The target was small ribosomal subunit protein bS6 from Chloroflexota.

Target sequence: MLIKYEIVCIVSGEFSEKEVKDVESNLVTTLSSNDAQSPLTKIWGKRTLAYPINKNDEGYYIQANFEMSQDKIKNVDEALRFDQKIIRYLIVKDDLFGRVPVKRKKKEAAVES

Starting minibinder sequence: SFFEGESRAEPARELMEMIEELIKERGSQALIELLDDHIARMNEMIYEDDEEKLRRTLRSYYDRFMRLAAQ

Co-folded model of the target and the binder:
Amino acid sequence: MLIKYEIVCIVSGEFSEKEVKDVESNLVTTLSSNDAQSPLTKIWGKRTLAYPINKNDEGYYIQANFEMSQDKIKNVDEALRFDQKIIRYLIVKDDLFGRVPVKRKKKEAAVES
Amino acid sequence: SFFEGESRAEPARELMEMIEELIKERGSQALIELLDDHIARMNEMIYEDDEEKLRRTLRSYYDRFMRLAAQ
């Protein structure tokens, strides 16, 4: 069963545009290597950090949304944890907070209107 | 309810952003610790299969944030 995940990664604000794009590309490769479905990544741009991390006052935020088998997400977590370019990251299960994956229901009851 | 929408907004990410914004306003060490704990715990919880535990855990961080915000 595929689970929806969201990742937010933060890298140093001192990175060049190319270095940030390299991190994004590396993330896409990591996701694809673990059979991610419908991956979408977005760079939010440079933002002031809530507090300095490794002497960085700013960071680039990179968001990824994707579907993946739950037994594969550990590989992504480990890749992010050991990537020295990533100063902070968050991974969350998206489906568990918005809605539970359910079997397709029959359309016999049109009571939702 | 906080968890009922089909919105692409992620409640855990939204809480992280709310804590970050309040840290920028106050610089509180307690809020910094909350942010660090929240991120670390959410990362651990990707391995959790119990959906109710996930919801309770996120709710507890939200409640803790609200208590600190009210001070």

Every structure and every effect on binding described here was computed, not measured.

## Round 1: N43P

For N43P, the predicted direction of binding was steeply downward from the starting design. In helix 2 of the binder, N43 had hydrogen-bonded to the target backbone at Y89 and I91, whereas the variant could not be placed reliably on the target. Proline has no amide side chain and tends to disrupt helices, and either could explain the loss. The starting design remained the current lead.

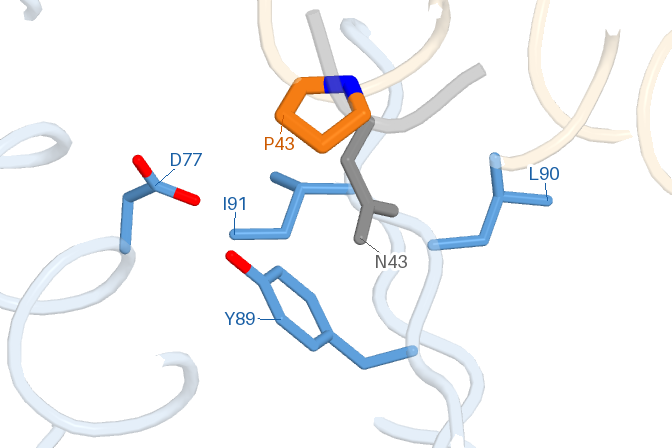
N43P, with the old side chain in gray, the new one in orange and target residues D77, Y89, L90 and I91 in blue. Here and below, any dashes link polar atoms that lie close in one sampled model; the text counts only contacts that most of the models share.

## Round 2: R8S

R8S probably improved binding, by the prediction, and the variant became the current lead. R8, in helix 1, had made no lasting contact. Serine hydrogen-bonded to the target backbone at K93 and D95 and rested against target F97, although binder Y47 lost its packing against target D77. A small polar residue seemed to fit this stretch better than a long, flexible one.

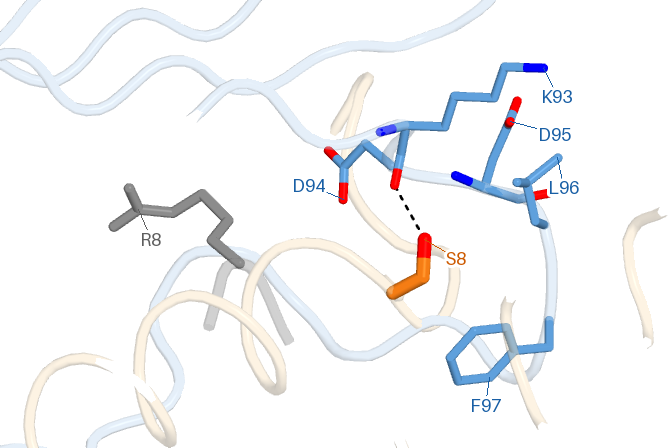
R8S beside target K93, D95 and F97, with the old binder laid onto the new pose.

## Round 3: N43D

N43D in the binder was predicted to leave binding about as it was, and was not kept. Aspartate gave up the hydrogen bond to the backbone of target I91 but still bonded to Y89. It formed a salt bridge with target R81 while lying near the like charge of D77, so gains and costs may have cancelled.

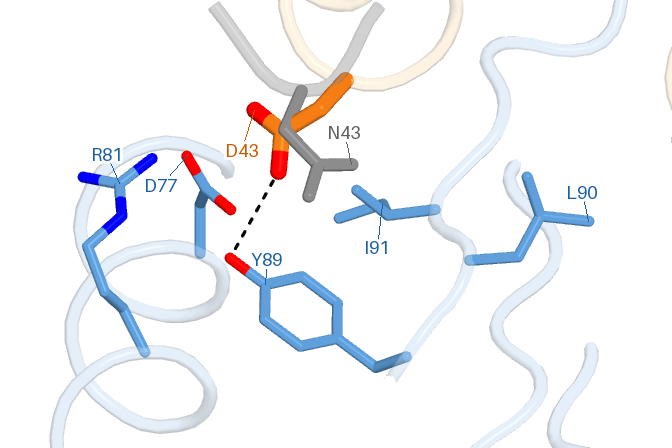
N43D among target D77, R81, Y89 and I91.

## Round 4: E51D

What E51D produced was much weaker predicted binding, and the current lead stood. In helix 3, E51 had lain against target L96; aspartate, one carbon shorter, found no stable partner. The binder shifted, and its R13 lost the salt bridge to target E6. Preserving the charge at position 51 was evidently not enough to preserve the pose.

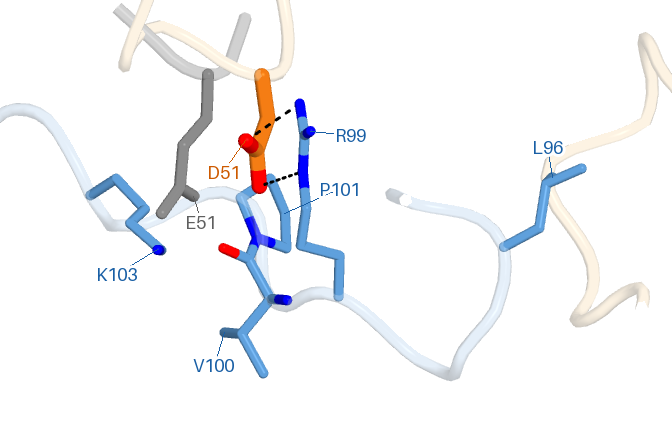
E51D with target L96, R99, V100, P101 and K103.

## Round 5: R13D

With R13D, computed binding moved sharply downward, and the edit was dropped. From helix 1, R13 had reached target E6 and V8, forming a salt bridge with the former. Aspartate touched target L90 instead, in an altered pose. Replacing a long cation with a short anion probably cost both the charge pairing and the reach across the target's strand.

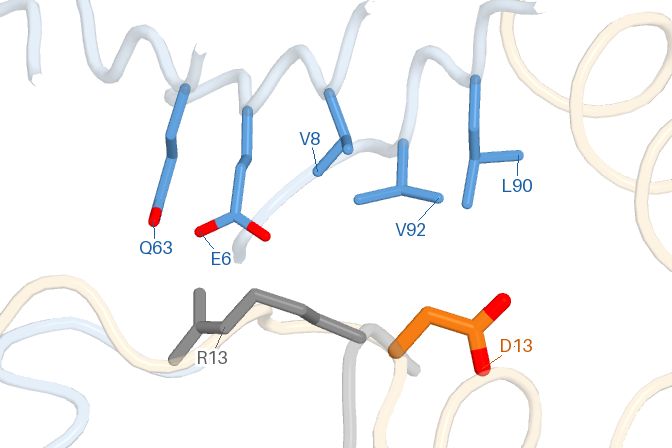
R13D near target E6, V8 and L90.

## Round 6: L35N, M45Q, R55M

L35N, M45Q and R55M together probably impaired binding severely, as modelled, and none was kept. In helix 2, N35 gained a hydrogen bond to target Y51, while Q45 lost methionine's slight contact with target K93. In helix 3, position 55 left target F97 for L96, R99 and V100. The binder moved and lost its R13 salt bridge, but no single edit could be blamed.

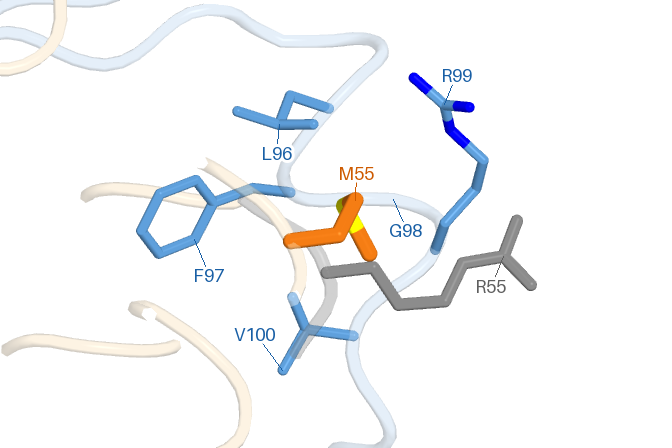
R55M beside target L96, F97, R99 and V100.

## Round 7: E6K

E6K in the binder was predicted to strengthen binding, and it joined R8S in the current lead. The glutamate, in the loop before helix 1, had only grazed target D94 and F97. K6 made a backbone-to-backbone hydrogen bond with F97. Since that bond involved no side chain, lysine may have helped indirectly, perhaps by easing the loop's approach to an acidic stretch of the target.

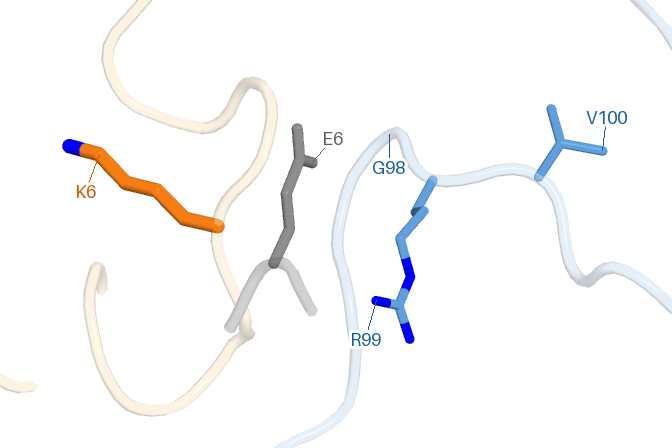
Binder edit E6K with target G98, R99 and V100.

## Round 8: D36F

What D36F produced was far weaker modelled binding, so aspartate stayed. D36, in helix 2, had held a hydrogen bond to target Y51 and a salt bridge to target R88. Phenylalanine lay against both residues but could form neither bond, which suggested that nonpolar contact was a poor substitute here.

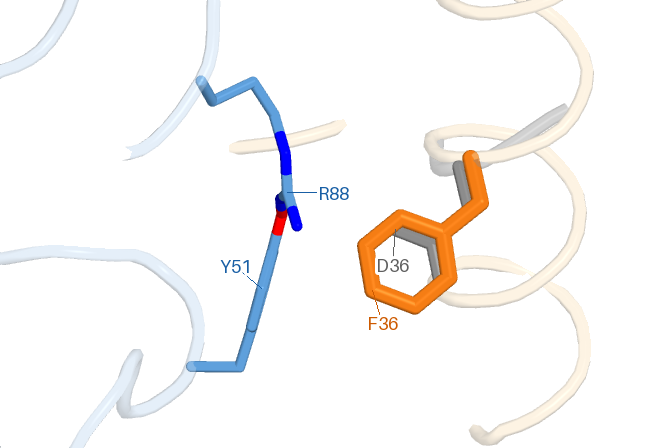
D36F with target Y51 and R88.

## Round 9: D36Y

For D36Y, predicted binding also ran far downward, leaving the current lead unchanged. Despite its hydroxyl, tyrosine merely brushed target Y51, and the salt bridge to target R88 was gone. Both aromatic replacements pointed to a preference for a compact carboxylate able to serve two polar partners at once.

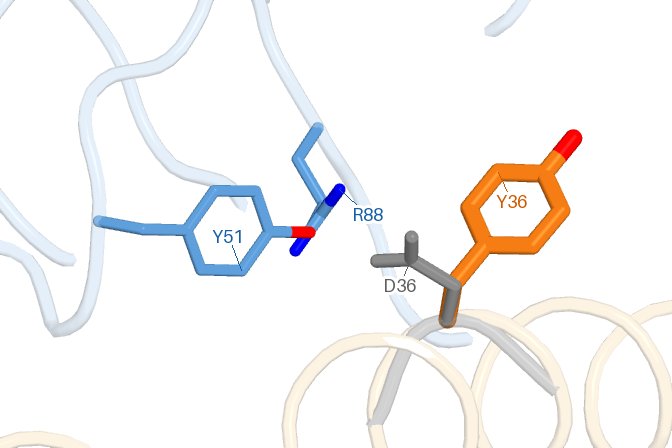
D36Y with target Y51 and R88.

## Round 10: S7H, L35F, E48D

S7H, L35F and E48D probably impaired binding, according to the calculation, and were set aside. The binder's loop residue S7 had hydrogen-bonded to target D94, whereas histidine made no persistent contact. F35 settled against target Y51, and D48, in the loop after helix 2, retained the backbone hydrogen bond to target K93. The pose changed; the lost serine bond was a plausible cause, though it was not tested alone.

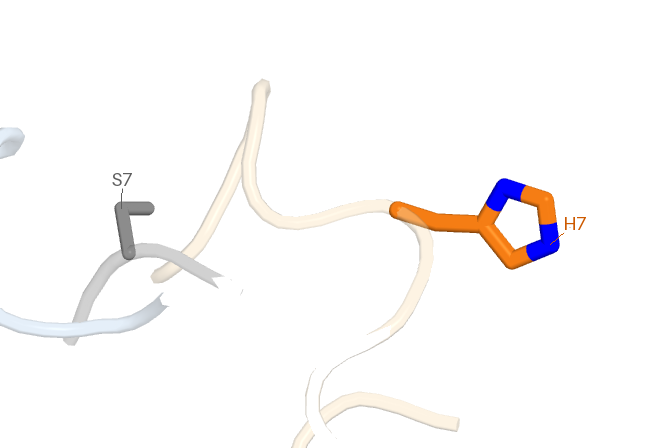
S7H, with the old binder laid onto the new pose and no target residue close enough to be drawn.

## Round 11: A12I

A12I in the binder was computed to weaken binding greatly and was not retained. Both side chains touched target V92 from helix 1. With isoleucine, however, other residues on that helix lost contacts: R13 with target V8, E17 with target R47 and K24 with target T48. The bulkier, branched residue may have kept the helix from seating closely.

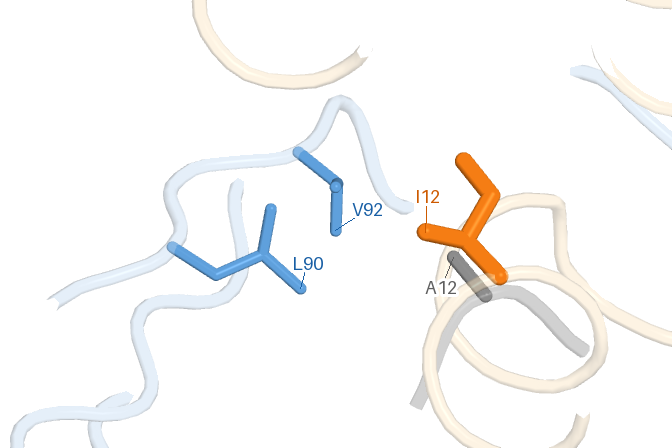
A12I beside target L90 and V92.

## Round 12: E51D

What E51D produced, now alongside K6, was again much weaker predicted binding, and it was again discarded. In the current lead, E51 lay near the like charge of target D95. Aspartate kept that charge on a shorter side chain, and the variant had no dependable pose from which to read a cause.

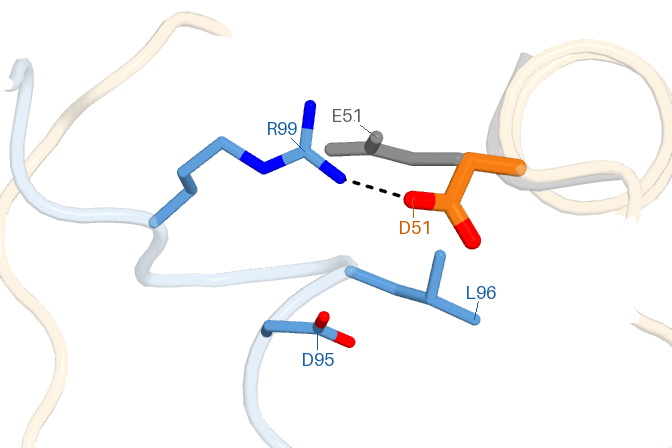
E51D with target D95, L96 and R99.

## Round 13: E51N

With E51N, expected binding fell steeply, and the current lead held. Asparagine removed the negative charge near target D95 and leaned on L96, but the binder shifted and its S7 lost the hydrogen bond to target D94. Neutralizing position 51 was therefore not sufficient in itself, and the contacts did not reveal why the pose moved.

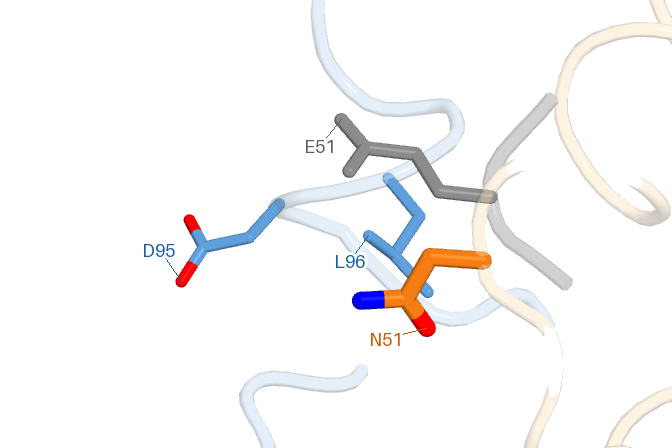
E51N near target D95 and L96.

## Round 14: S8F, R13L, I39M

S8F, R13L and I39M probably impaired binding greatly, by the prediction, and were not carried forward. F8 exchanged serine's hydrogen bonds to target K93 and D95 for a backbone bond to D94. L13 touched target E6 and L90 but could form no salt bridge. In helix 2, M39 kept its contact with target R88 and added L90. The polar losses likely outweighed the added packing, although the edits were not separated.

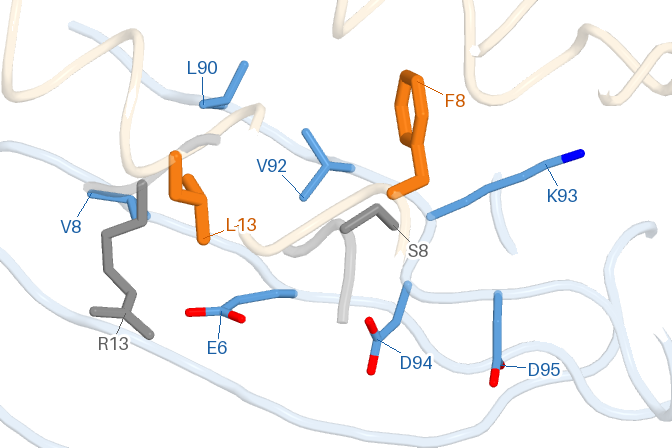
R13L and S8F with target E6, V8, L90, K93, D94 and D95.

## Round 15: E17R, I23L, D36H

E17R, I23L and D36H in the binder were predicted to weaken binding severely, and all were dropped. In helix 1, R17 met target W44 but put a like charge beside target R47, where glutamate had formed a salt bridge. L23 rested on target A50, as isoleucine had. H36 kept a hydrogen bond to target Y51 but lost the bridge to R88. Either broken charge pair could have contributed.

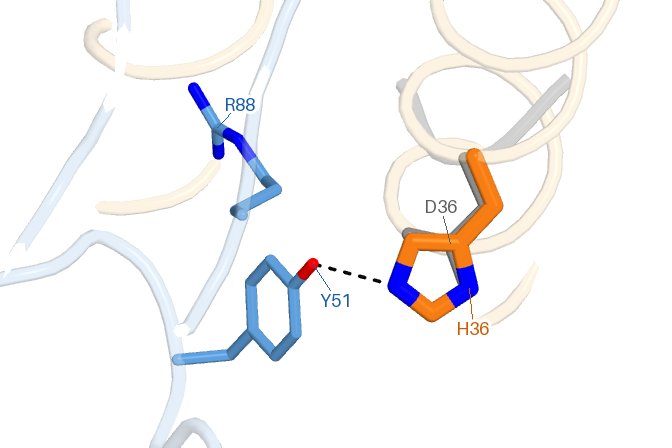
D36H with target Y51 and R88.

## Round 16: M42L, N43M, R55I

What M42L, N43M and R55I produced was far weaker computed binding, so the current lead stayed. M42, in helix 2, had lain against target L90, R55 against target F97, and N43 had bonded to the target backbone. No trustworthy pose emerged for the variant. The loss of a polar side chain at 43 would fit the earlier rounds, but its share remained unknown.

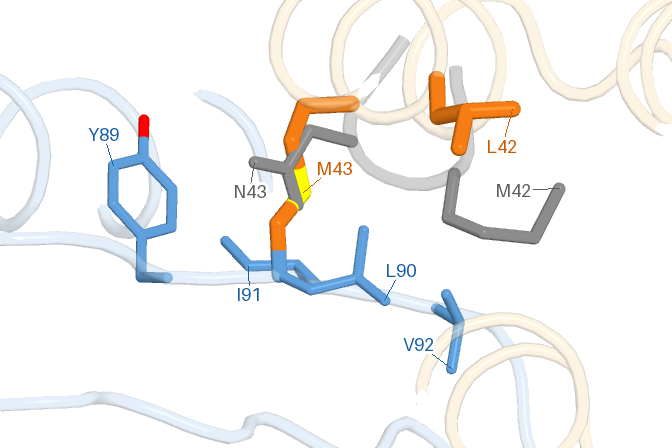
N43M and M42L along target Y89, L90, I91 and V92.

## Round 17: E17F, E44R, E51S

For E17F, E44R and E51S, the predicted direction of binding was upward, and all three entered the current lead. F17 traded the salt bridge with target R47 for packing against R47 and Y61. S51 replaced the like-charge encounter with target D95 by a hydrogen bond, which asparagine had not made. Position 44, in helix 2, had no regular target contact before or after. Binder M16 also gained contacts with target V8 and L90. The changes at 17 and 51 were plausible contributors, but neither was isolated.

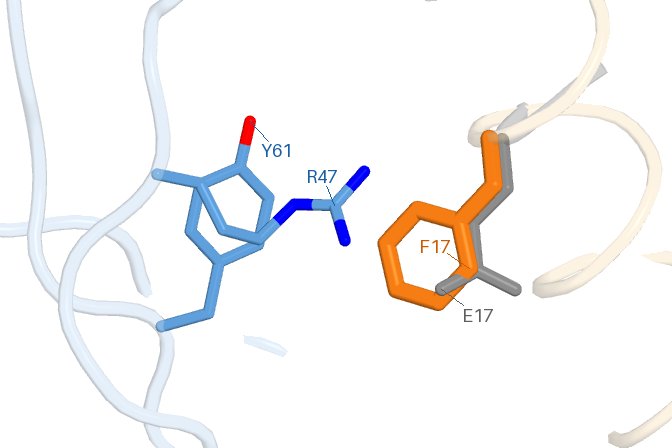
E17F beside target R47 and Y61.

## Round 18: I23K

I23K probably impaired binding, as modelled, and was not kept. Lysine, in helix 1, preserved isoleucine's contact with target A50 and added a hydrogen bond to its backbone. Elsewhere, binder S8 lost a backbone bond to target D94, and binder I46 lost contact with target V92. Those losses, or the cost of partly burying a charge, may have outweighed the new bond.

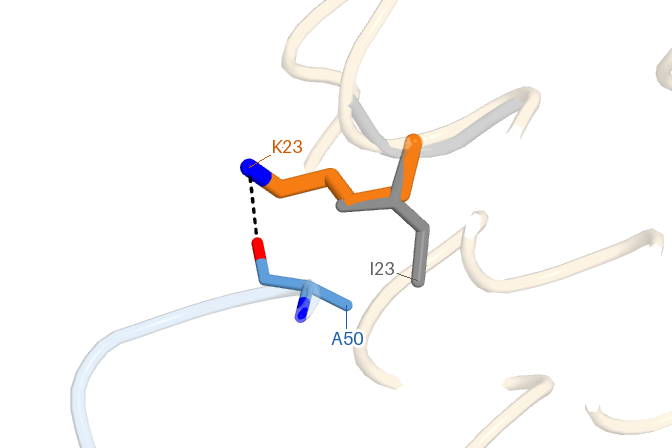
I23K beside target A50.

## Round 19: K24Y

K24Y in the binder was expected to weaken binding, and lysine stayed. Although close to the like charge of target R47, K24 had hydrogen-bonded from helix 1 to the backbone of target T48 and touched both T48 and A50. Tyrosine retained only the packing against T48. Relief of the repulsion apparently did not repay the lost contacts.

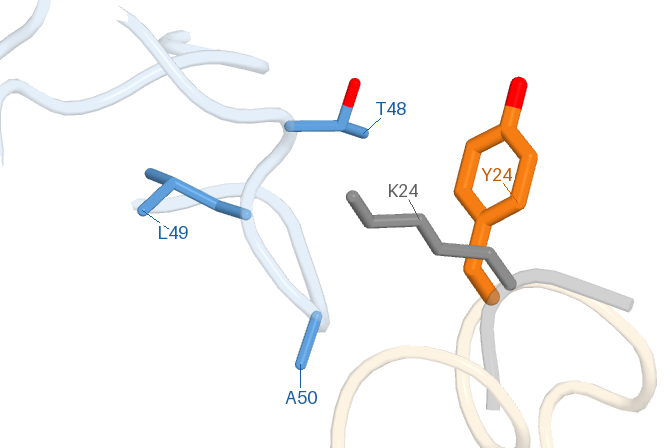
K24Y with target T48, L49 and A50.

## The resulting design

The best design overall came from round 17. It carried E6K, R8S, E17F, E44R and E51S, and was predicted to bind far better than the starting design, with a confidently modelled interface.

Final sequence: SFFEGKSSAEPARELMFMIEELIKERGSQALIELLDDHIARMNRMIYEDDSEKLRRTLRSYYDRFMRLAAQ

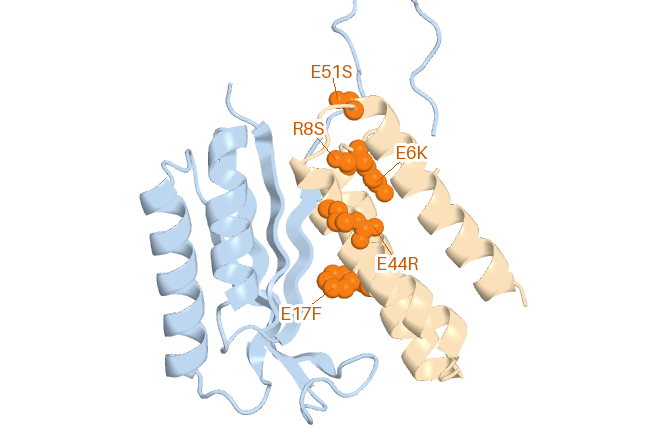
The whole final complex, with the target in pale blue, the binder in pale orange and side chains that differ from the start as orange spheres.

## What the target wanted from a binder

Along the target's K93 to F97 stretch, the predictions favored small hydrogen-bonding residues: serine at binder position 8 and, on evidence from combined edits, at 7 and 51. Lysine was preferred to glutamate at 6. Helix 1 did best with a small alanine at 12 against target V92 and arginine at 13 paired with target E6. Farther along, it accommodated phenylalanine at 17 and favored isoleucine at 23 and lysine at 24, facing target A50 and T48.

In helix 2, the predictions favored aspartate at 36 for target Y51 and R88, and a short polar residue, asparagine or aspartate, at 43. Binder M16, I39, M42 and I46 supplied nonpolar packing on the target's strands, though none was varied alone. The predictions argued against proline at 43, aromatic rings at 36 or 24, added bulk at 12, an acid at 13, lysine at 23, and aspartate or asparagine at 51.